The target is phosphatidylinositol-4-phosphate 5-kinase from Simkania.

Target sequence: MQEYYDDGSLLSDCSYEDGKLHGLSRFFSLKGLCLSETRFLHGKREGEAKKWDLQGDLVSIERYKGGVLHGKQEYYYPNGTLKSELHYKRGKLHGSARLFWPDGTQKRACEFIEGKETCPVA

Starting minibinder: MSLSKIKRRLRYYKREALKKGVSESDFLEVEQYFWEVYKQEGDAEKLFRNLRATLEMKFDAPVEPYSENQ

Structure prediction before any mutation:
Amino acid sequence: MQEYYDDGSLLSDCSYEDGKLHGLSRFFSLKGLCLSETRFLHGKREGEAKKWDLQGDLVSIERYKGGVLHGKQEYYYPNGTLKSELHYKRGKLHGSARLFWPDGTQKRACEFIEGKETCPVA
Amino acid sequence: MSLSKIKRRLRYYKREALKKGVSESDFLEVEQYFWEVYKQEGDAEKLFRNLRATLEMKFDAPVEPYSENQ
């Protein structure tokens, strides 16, 4: 199903099955740049979801399972370097999480279990 | 936790996140995601713990934990 801006340019292109989002959904700027690309399985986010800014640069790659974040999430600075890398399990931070400076050096690193930062046991 | 208590705590985190430079549109996504996970699991305390960690690690926006004594 396609939706349009007032000037007739494409706003969105979303696939459906049985009245629910299923397959790819894309959203576009007035100038035709793809701003987001999301995968759905029977109405829930599933697999990779990408977002771009108005300059066409990648902002994020998120990964979903059953409608919630699962696995590795990647976020980028405008210069194309990794800003943060997070790991989720069943919708909550779980595993390593790293924040970086724009020059690529590590600013902060944490380990999480269900959103709670953990301390190493001696 | 009651729905009214959840909404009050979300308003706190929104206010604090905006002070740290998180845009209104970015926080709207954080809030929408909170409700999406809440519908599946219903454990608000874990979700607020995760929301705070997300603000810190995704947006470089560390925020003090909500306190009932504020």
């Amino acid at each position: 199903m396609q939706e349009y801006y007032d000037d007739g340019s494409l706003l969105s292109d979303c696939s459906y099955e049985d009245g629910k989002l299923h397959g790819l959904s894309r959203f576009f700027s007035l100038k035709g740049l793809c701003l987001s690309e999301t995968r759905f399985l029977h109405g829930k986010r599933e697999g990779e979801a990408k977002k771009w800014d108005l300059q066409g640069d990648l902002v994020s790659i998120e990964r979903y399972k059953g409608g919630v974040l699962h696995g590795k999430q990647e976020y980028y600075y405008p210069n194309g370097t990794l800003k943060s890398e997070l790991h989720y399990k069943r919708g909550k931070l779980h595993g390593s999480a790293r924040l970086f400076w724009p020059d690529g050096t590590q600013k902060r690193a944490c380990e999480f279990i269900e959103g709670k930062e953990t301390c190493p046991v001696a | 936790m009651s729905l009214s208590k959840i909404k009050r705590r979300l308003r706190y985190y929104k206010r604090e996140a905006l002070k740290k430079g998180v845009s209104e549109s970015d926080f709207l996504e954080v809030e929408q995601y909170f409700w999406e996970v809440y519908k599946q699991e219903g454990d608000a305390e874990k979700l607020f713990r995760n929301l705070r960690a997300t603000l810190e690690m995704k947006f470089d926006a560390p925020v003090e934990p909500y306190s009932e004594n504020q």

All structures and binding outcomes described here come from computation, not from experiment.

## Mutant 1: p.Thr54Tyr

Binder Thr54, in helix 3, hydrogen-bonds to target Tyr88. With p.Thr54Tyr, the mutant ranks far lower than its parent, the starting design. No reliable bound arrangement emerges, possibly because the ring cannot fit in a space suited to threonine.

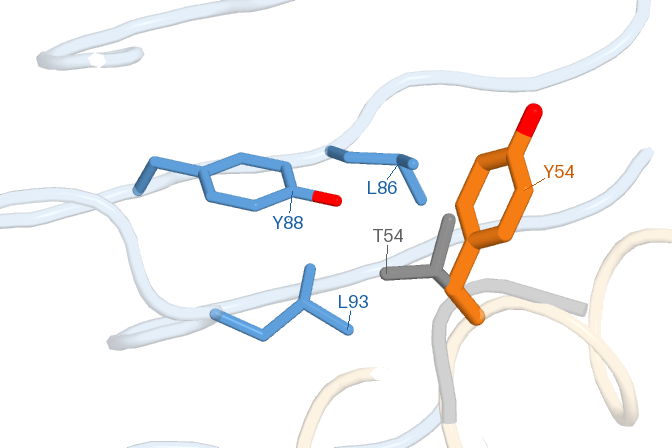
The p.Thr54Tyr mutant is laid onto the parent's pose, with the old side chain gray, the new one orange and target Leu86, Tyr88 and Leu93 blue. These views use one predicted model apiece and draw its polar contacts as dashes; the text follows the consensus of the predictions, so the two can differ.

## Mutant 2: p.Met57Val

The edit p.Met57Val shortens a helix 3 side chain that lies against target Ala97, Arg98, Arg108, Cys110 and Phe112. Predicted affinity decreases. Valine meets only target Leu86 and Phe112, and probably lacks the reach to cover methionine's patch.

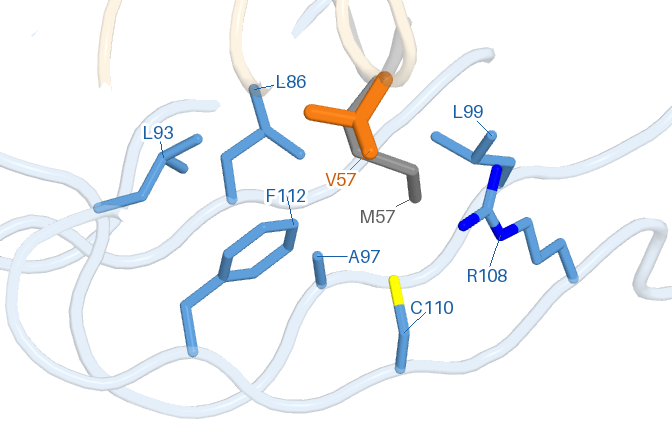
The p.Met57Val site is shown with target Leu86, Ala97, Arg108, Cys110 and Phe112.

## Mutant 3: p.Gln40Ser/p.Lys58Gln

Binder Gln40, in helix 2, hydrogen-bonds to the backbone of target Gly66, while Lys58, in helix 3, forms a salt bridge with target Glu62 and rests on Tyr75. The combination p.Gln40Ser/p.Lys58Gln scores far below the parent. Ser40 has no lasting contact, and Gln58 keeps Tyr75 without the bridge. The lost charge is a plausible cause, although the edits are not separated.

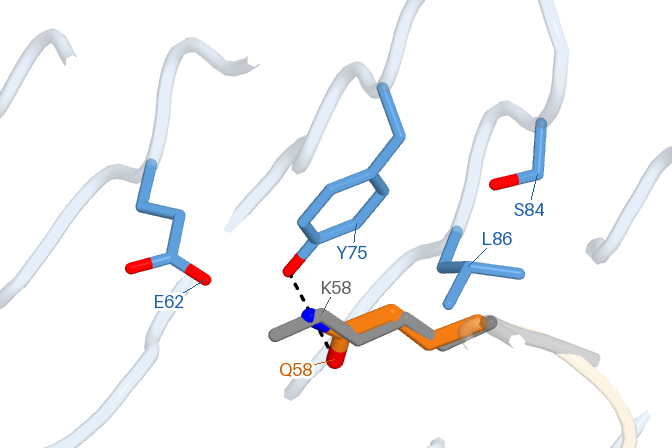
The p.Lys58Gln edit appears beside target Glu62 and Tyr75.

## Mutant 4: p.Ala53Gly

In helix 3, p.Ala53Gly removes a methyl group that sits against target Phe112. The mutant ranks higher and becomes the parent. Gly53 only grazes target Leu93 and Phe112, but binder Asn50 gains a backbone-to-backbone hydrogen bond with target Gly115, against which binder Arg49 stops packing. Although glycine usually destabilizes helices, here it may allow a closer approach.

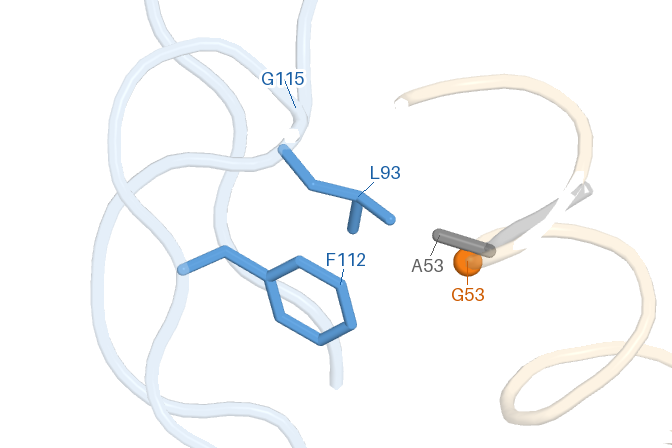
Target Leu93, Phe112 and Gly115 are drawn around p.Ala53Gly.

## Mutant 5: p.Lys46Asp/p.Met57Trp

The helix 3 edits p.Lys46Asp/p.Met57Trp reverse a charge paired with target Glu114 and enlarge the residue covering the target patch around Ala97, Leu99 and Phe112. Together they are expected to hurt. Asp46 pairs with target Lys92, and Trp57 adds target Ser84, Leu86 and Ala109, but binder Tyr33, Gln40 and Leu47 lose contacts. Local gains may therefore come at the cost of the wider fit, with neither edit clearly responsible.

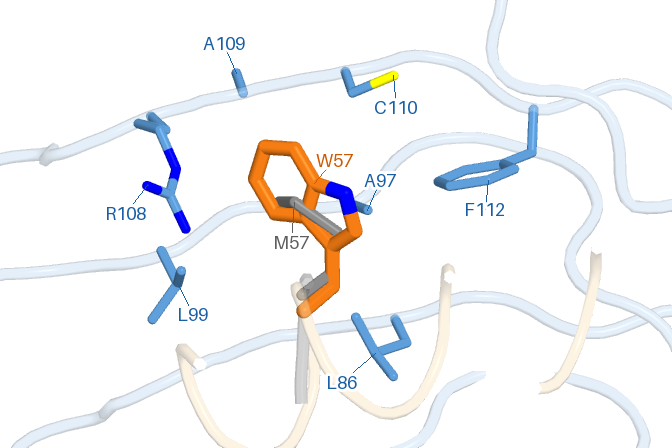
The p.Met57Trp edit is shown among target Leu86, Ala97, Leu99, Arg108 and Phe112.

## Mutant 6: p.Glu41Tyr/p.Asn50Trp

Binder Glu41, in helix 2, pairs with target Lys92. Binder Asn50, in helix 3, lies against target Lys92 and Gly115 and hydrogen-bonds to the backbone of that loop. With p.Glu41Tyr/p.Asn50Trp, predicted affinity decreases sharply. The binder cannot be placed with confidence, so crowding of the loop and loss of the salt bridge remain conjectures.

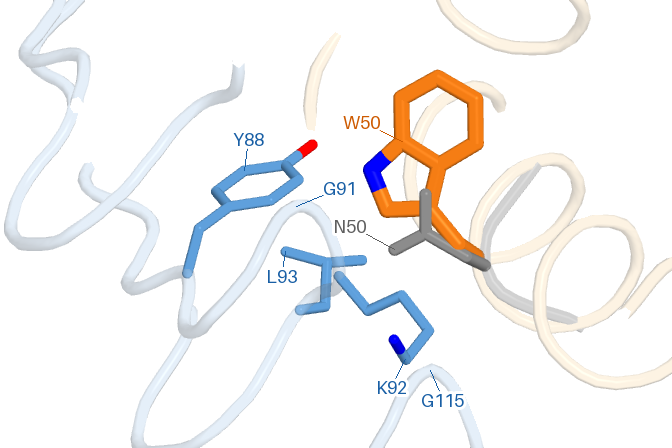
Overlaid on the parent's pose, p.Asn50Trp appears with target Gly91, Lys92, Leu93 and Gly115.

## Mutant 7: p.Lys58Leu

The single edit p.Lys58Leu makes the partner of target Glu62 and Tyr75 nonpolar. This mutant ranks far lower. Leucine retains the Tyr75 contact but cannot form the salt bridge, which suggests that packing alone is insufficient here, in keeping with mutant 3.

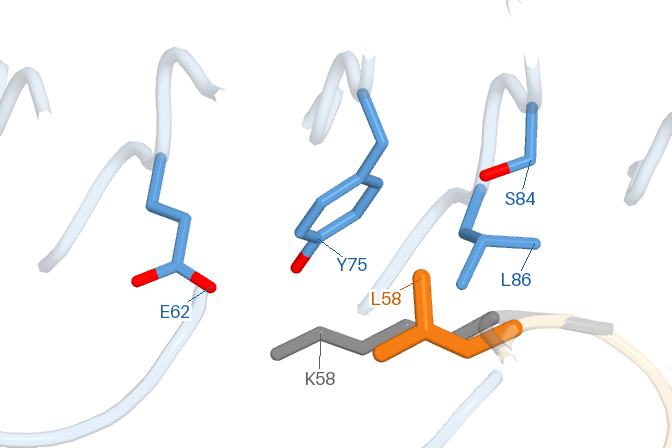
The p.Lys58Leu site is drawn with target Glu62, Tyr75, Ser84 and Leu86.

## Mutant 8: p.Tyr33Trp

Binder Tyr33, in helix 2, contacts target Val68, Leu69 and Gly91 and hydrogen-bonds to the backbone at Leu69 and Gly91. The p.Tyr33Trp mutant scores below the parent. Tryptophan leans on target Glu62 and Leu69 without those hydrogen bonds, and its extra surface apparently fails to compensate.

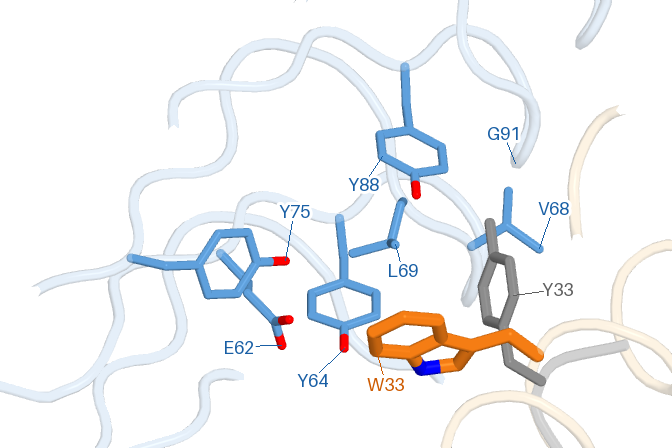
Target Glu62, Val68, Leu69 and Gly91 are shown near p.Tyr33Trp.

## Mutant 9: p.Gln40Ile/p.Lys58Arg

The pair p.Gln40Ile/p.Lys58Arg replaces the glutamine bonded to target Gly66 and the lysine engaging target Glu62 and Tyr75. Predicted affinity increases, and both edits are carried forward. Ile40 just brushes target Val68, while Arg58 preserves the salt bridge and the ring contact. Its flat guanidinium group may suit these neighbours better, but the gain cannot be assigned to either edit alone.

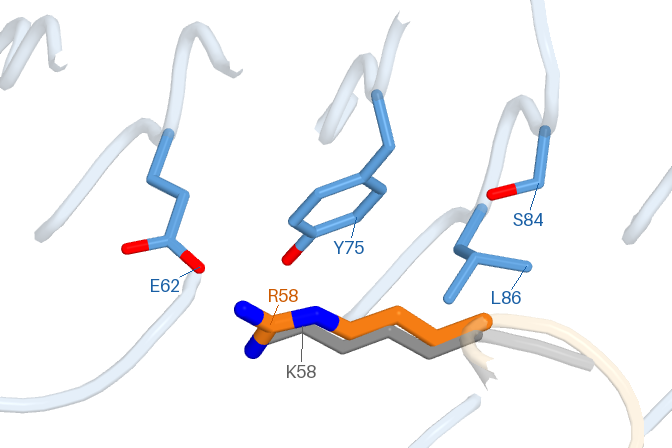
The p.Lys58Arg edit is shown with target Glu62 and Tyr75.

## Mutant 10: p.Glu56Gln

In helix 3, p.Glu56Gln neutralizes a residue that packs and forms a salt bridge with target Arg108, close to the like charge of target Glu117. The mutant ranks level with the parent and is not retained. Gln56 still lies against Arg108, with a backbone hydrogen bond to it. Lost attraction and relieved repulsion may roughly cancel.

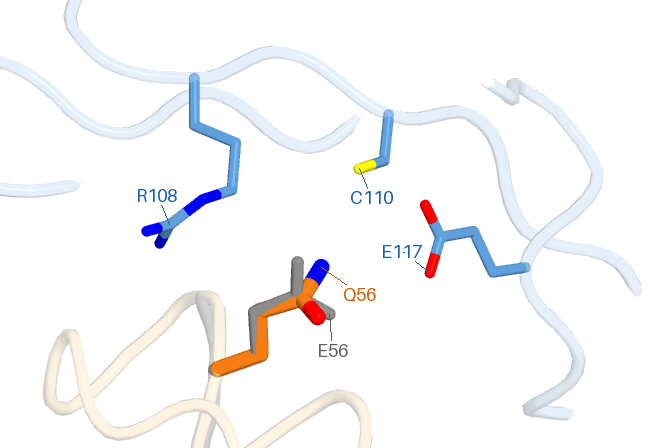
Target Arg108, Cys110 and Glu117 appear alongside p.Glu56Gln.

## Mutant 11: p.Asp60Ser

Binder Asp60, in the loop after helix 3, rests on target Leu99 and Lys107 and forms salt bridges with Lys107 and Arg108. The edit p.Asp60Ser is expected to hurt greatly. Serine scarcely reaches target Lys83, Leu99 and Lys107, and binder Glu56 and Met57 stop packing against Arg108. The carboxylate probably anchors this end of the binder to a basic patch.

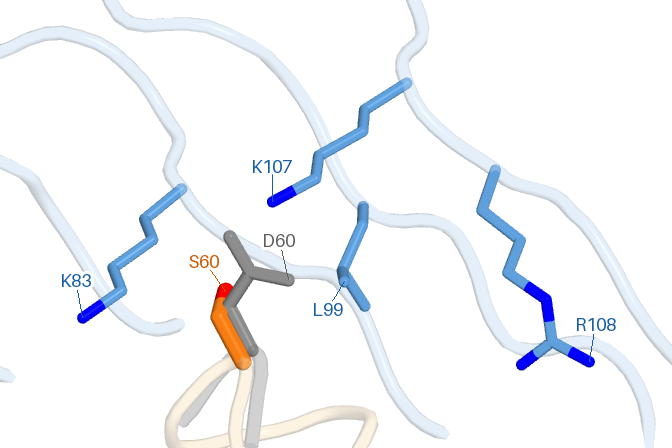
The p.Asp60Ser site is shown with target Lys83, Leu99, Lys107 and Arg108.

## Mutant 12: p.Glu56Tyr/p.Asp60Pro

With p.Glu56Tyr/p.Asp60Pro, both acidic residues facing the target's Lys107 and Arg108 patch are replaced. The result scores far below the parent. Tyr56 packs against and hydrogen-bonds to Arg108, whereas Pro60 keeps only target Leu99. The missing salt bridges likely matter, and proline may also constrain the loop.

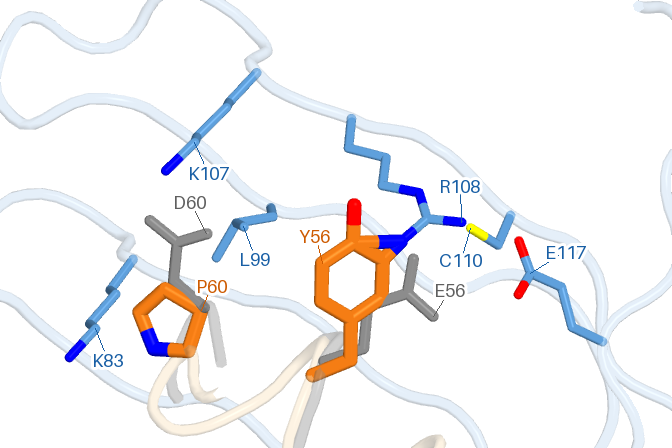
The edits p.Glu56Tyr/p.Asp60Pro are drawn with target Leu99, Lys107 and Arg108.

## Mutant 13: p.Ile40Ala

The edit p.Ile40Ala trims a helix 2 residue in marginal contact with target Val68. It ranks lower than the parent. Alanine makes no persistent contact with the target. Side-chain bulk may be useful here, although so small a contact change does not fully explain the result.

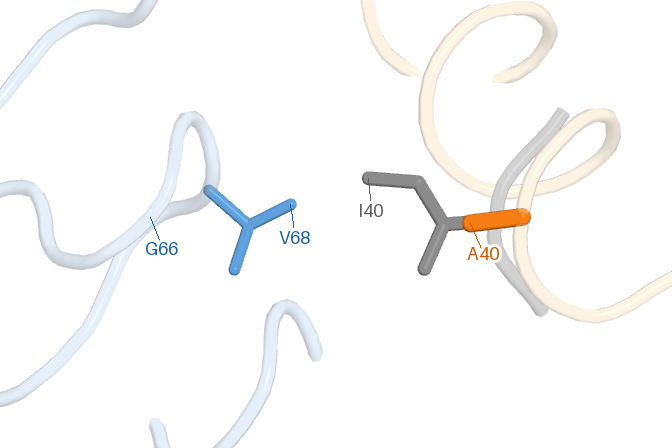
Target Gly66 and Val68 are shown beside p.Ile40Ala.

## Mutant 14: p.Glu56Ile/p.Asp60Tyr

The combination p.Glu56Ile/p.Asp60Tyr again replaces the salt-bridge partners of target Lys107 and Arg108. Predicted affinity decreases. Ile56 makes only glancing contacts, while Tyr60 lies against target Lys83 and Leu99 and hydrogen-bonds to the backbone of Lys83 and Phe100. These interactions may partly offset the lost charges, since the decline is smaller than in mutants 11 and 12.

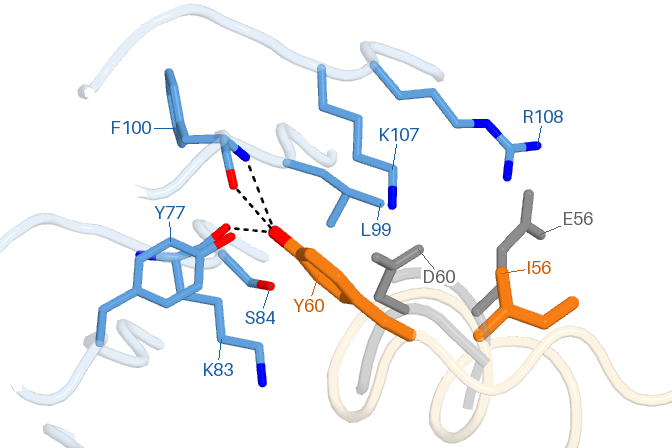
The edits p.Glu56Ile/p.Asp60Tyr appear with target Lys83, Leu99, Phe100, Lys107 and Arg108.

## Mutant 15: p.Tyr33Gln

In the parent, Tyr33 packs against target Leu69 and Gly91 and hydrogen-bonds to their backbone. The edit p.Tyr33Gln is expected to help, and this mutant becomes the parent. Gln33 keeps Leu69 and hydrogen-bonds to target Tyr64. Binder Val37 settles against target Val68 and Gly91, although binder Asp60 loses its bridge to Arg108. A slimmer polar residue may let helix 2 seat better than either aromatic does.

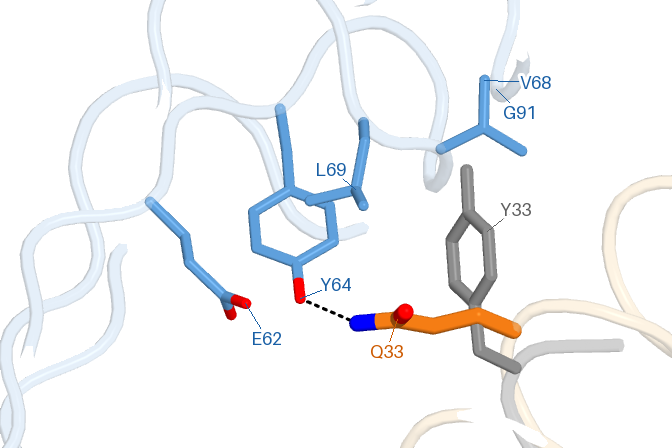
The p.Tyr33Gln site is drawn with target Tyr64, Val68, Leu69 and Gly91.

## Mutant 16: p.Glu36Asp

In helix 2, p.Glu36Asp shortens an acidic residue that only skims target Val68. Predicted affinity is essentially unchanged, and the parent is kept. Asp36 lightly touches target Gly67 and Val68, consistent with a peripheral position that contributes little.

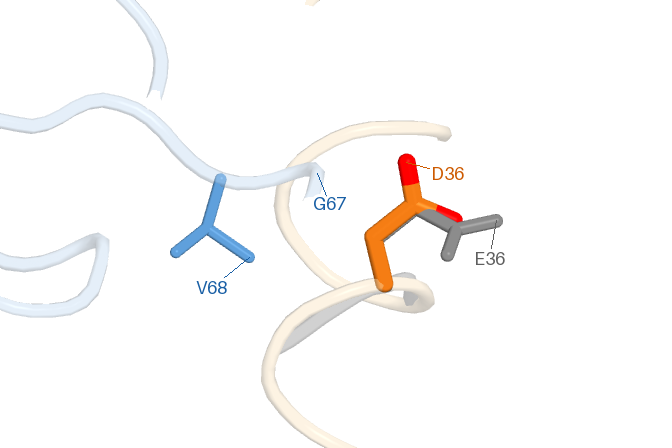
Target Gly67 and Val68 are drawn next to p.Glu36Asp.

## Mutant 17: p.Ile40Leu/p.Arg49Asn

The pair p.Ile40Leu/p.Arg49Asn alters the isoleucine near target Val68 and a helix 3 arginine lying along target Gly115 and Lys116. It scores about the same as the parent and is not adopted. Leu40 meets Val68 more fully, while Asn49 keeps only Lys116. The edits may offset each other, or each may matter little.

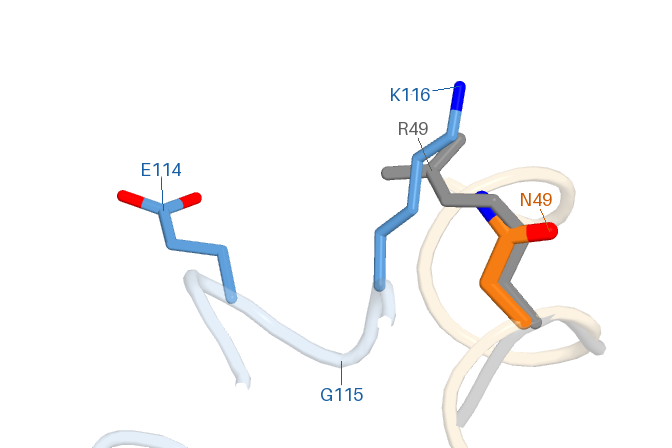
The p.Arg49Asn edit is shown with target Glu114, Gly115 and Lys116.

## The final design and the target's preferences

The best design is mutant 15, which carries p.Tyr33Gln/p.Gln40Ile/p.Ala53Gly/p.Lys58Arg. It ranks far higher than the starting design, and its interface is confidently predicted.

Final sequence: MSLSKIKRRLRYYKREALKKGVSESDFLEVEQQFWEVYKIEGDAEKLFRNLRGTLEMRFDAPVEPYSENQ

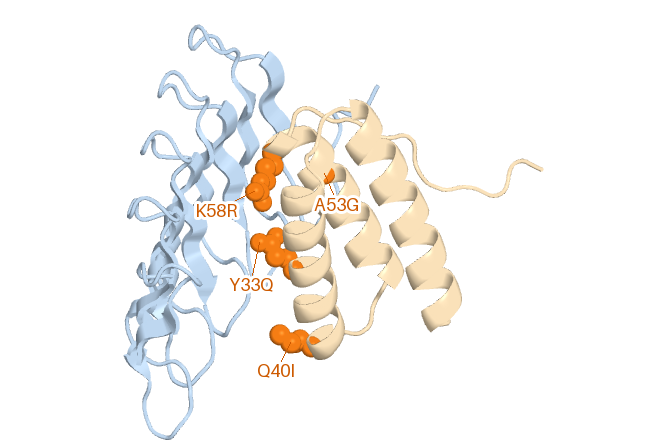
The whole final complex is shown with the target pale blue, the binder pale orange and side chains that differ from the start as orange spheres.

The predictions favor an interface carried largely by binder helix 3 and the following loop. Charge pairing appears central, with a positive residue at binder position 58 facing target Glu62 and an acidic one at 60 facing target Lys107. Between these target sites, the long, flexible binder Met57 suits the patch around Ala97 and Phe112. Compact residues are favored further along the helix: glycine at 53, threonine at 54 for target Tyr88 and, less certainly, asparagine at 50 for the target loop backbone.

On binder helix 2, the predictions favor glutamine over an aromatic at 33 and a larger aliphatic residue over alanine at 40. Binder positions 36 and 56 tolerate conservative changes. The changes to avoid are neutralizing 58 or 60, shortening 57 to valine, and introducing tyrosine at 54 or tryptophan at 33. Tryptophan at 50 or 57 is also suspect, although each appears only alongside another edit.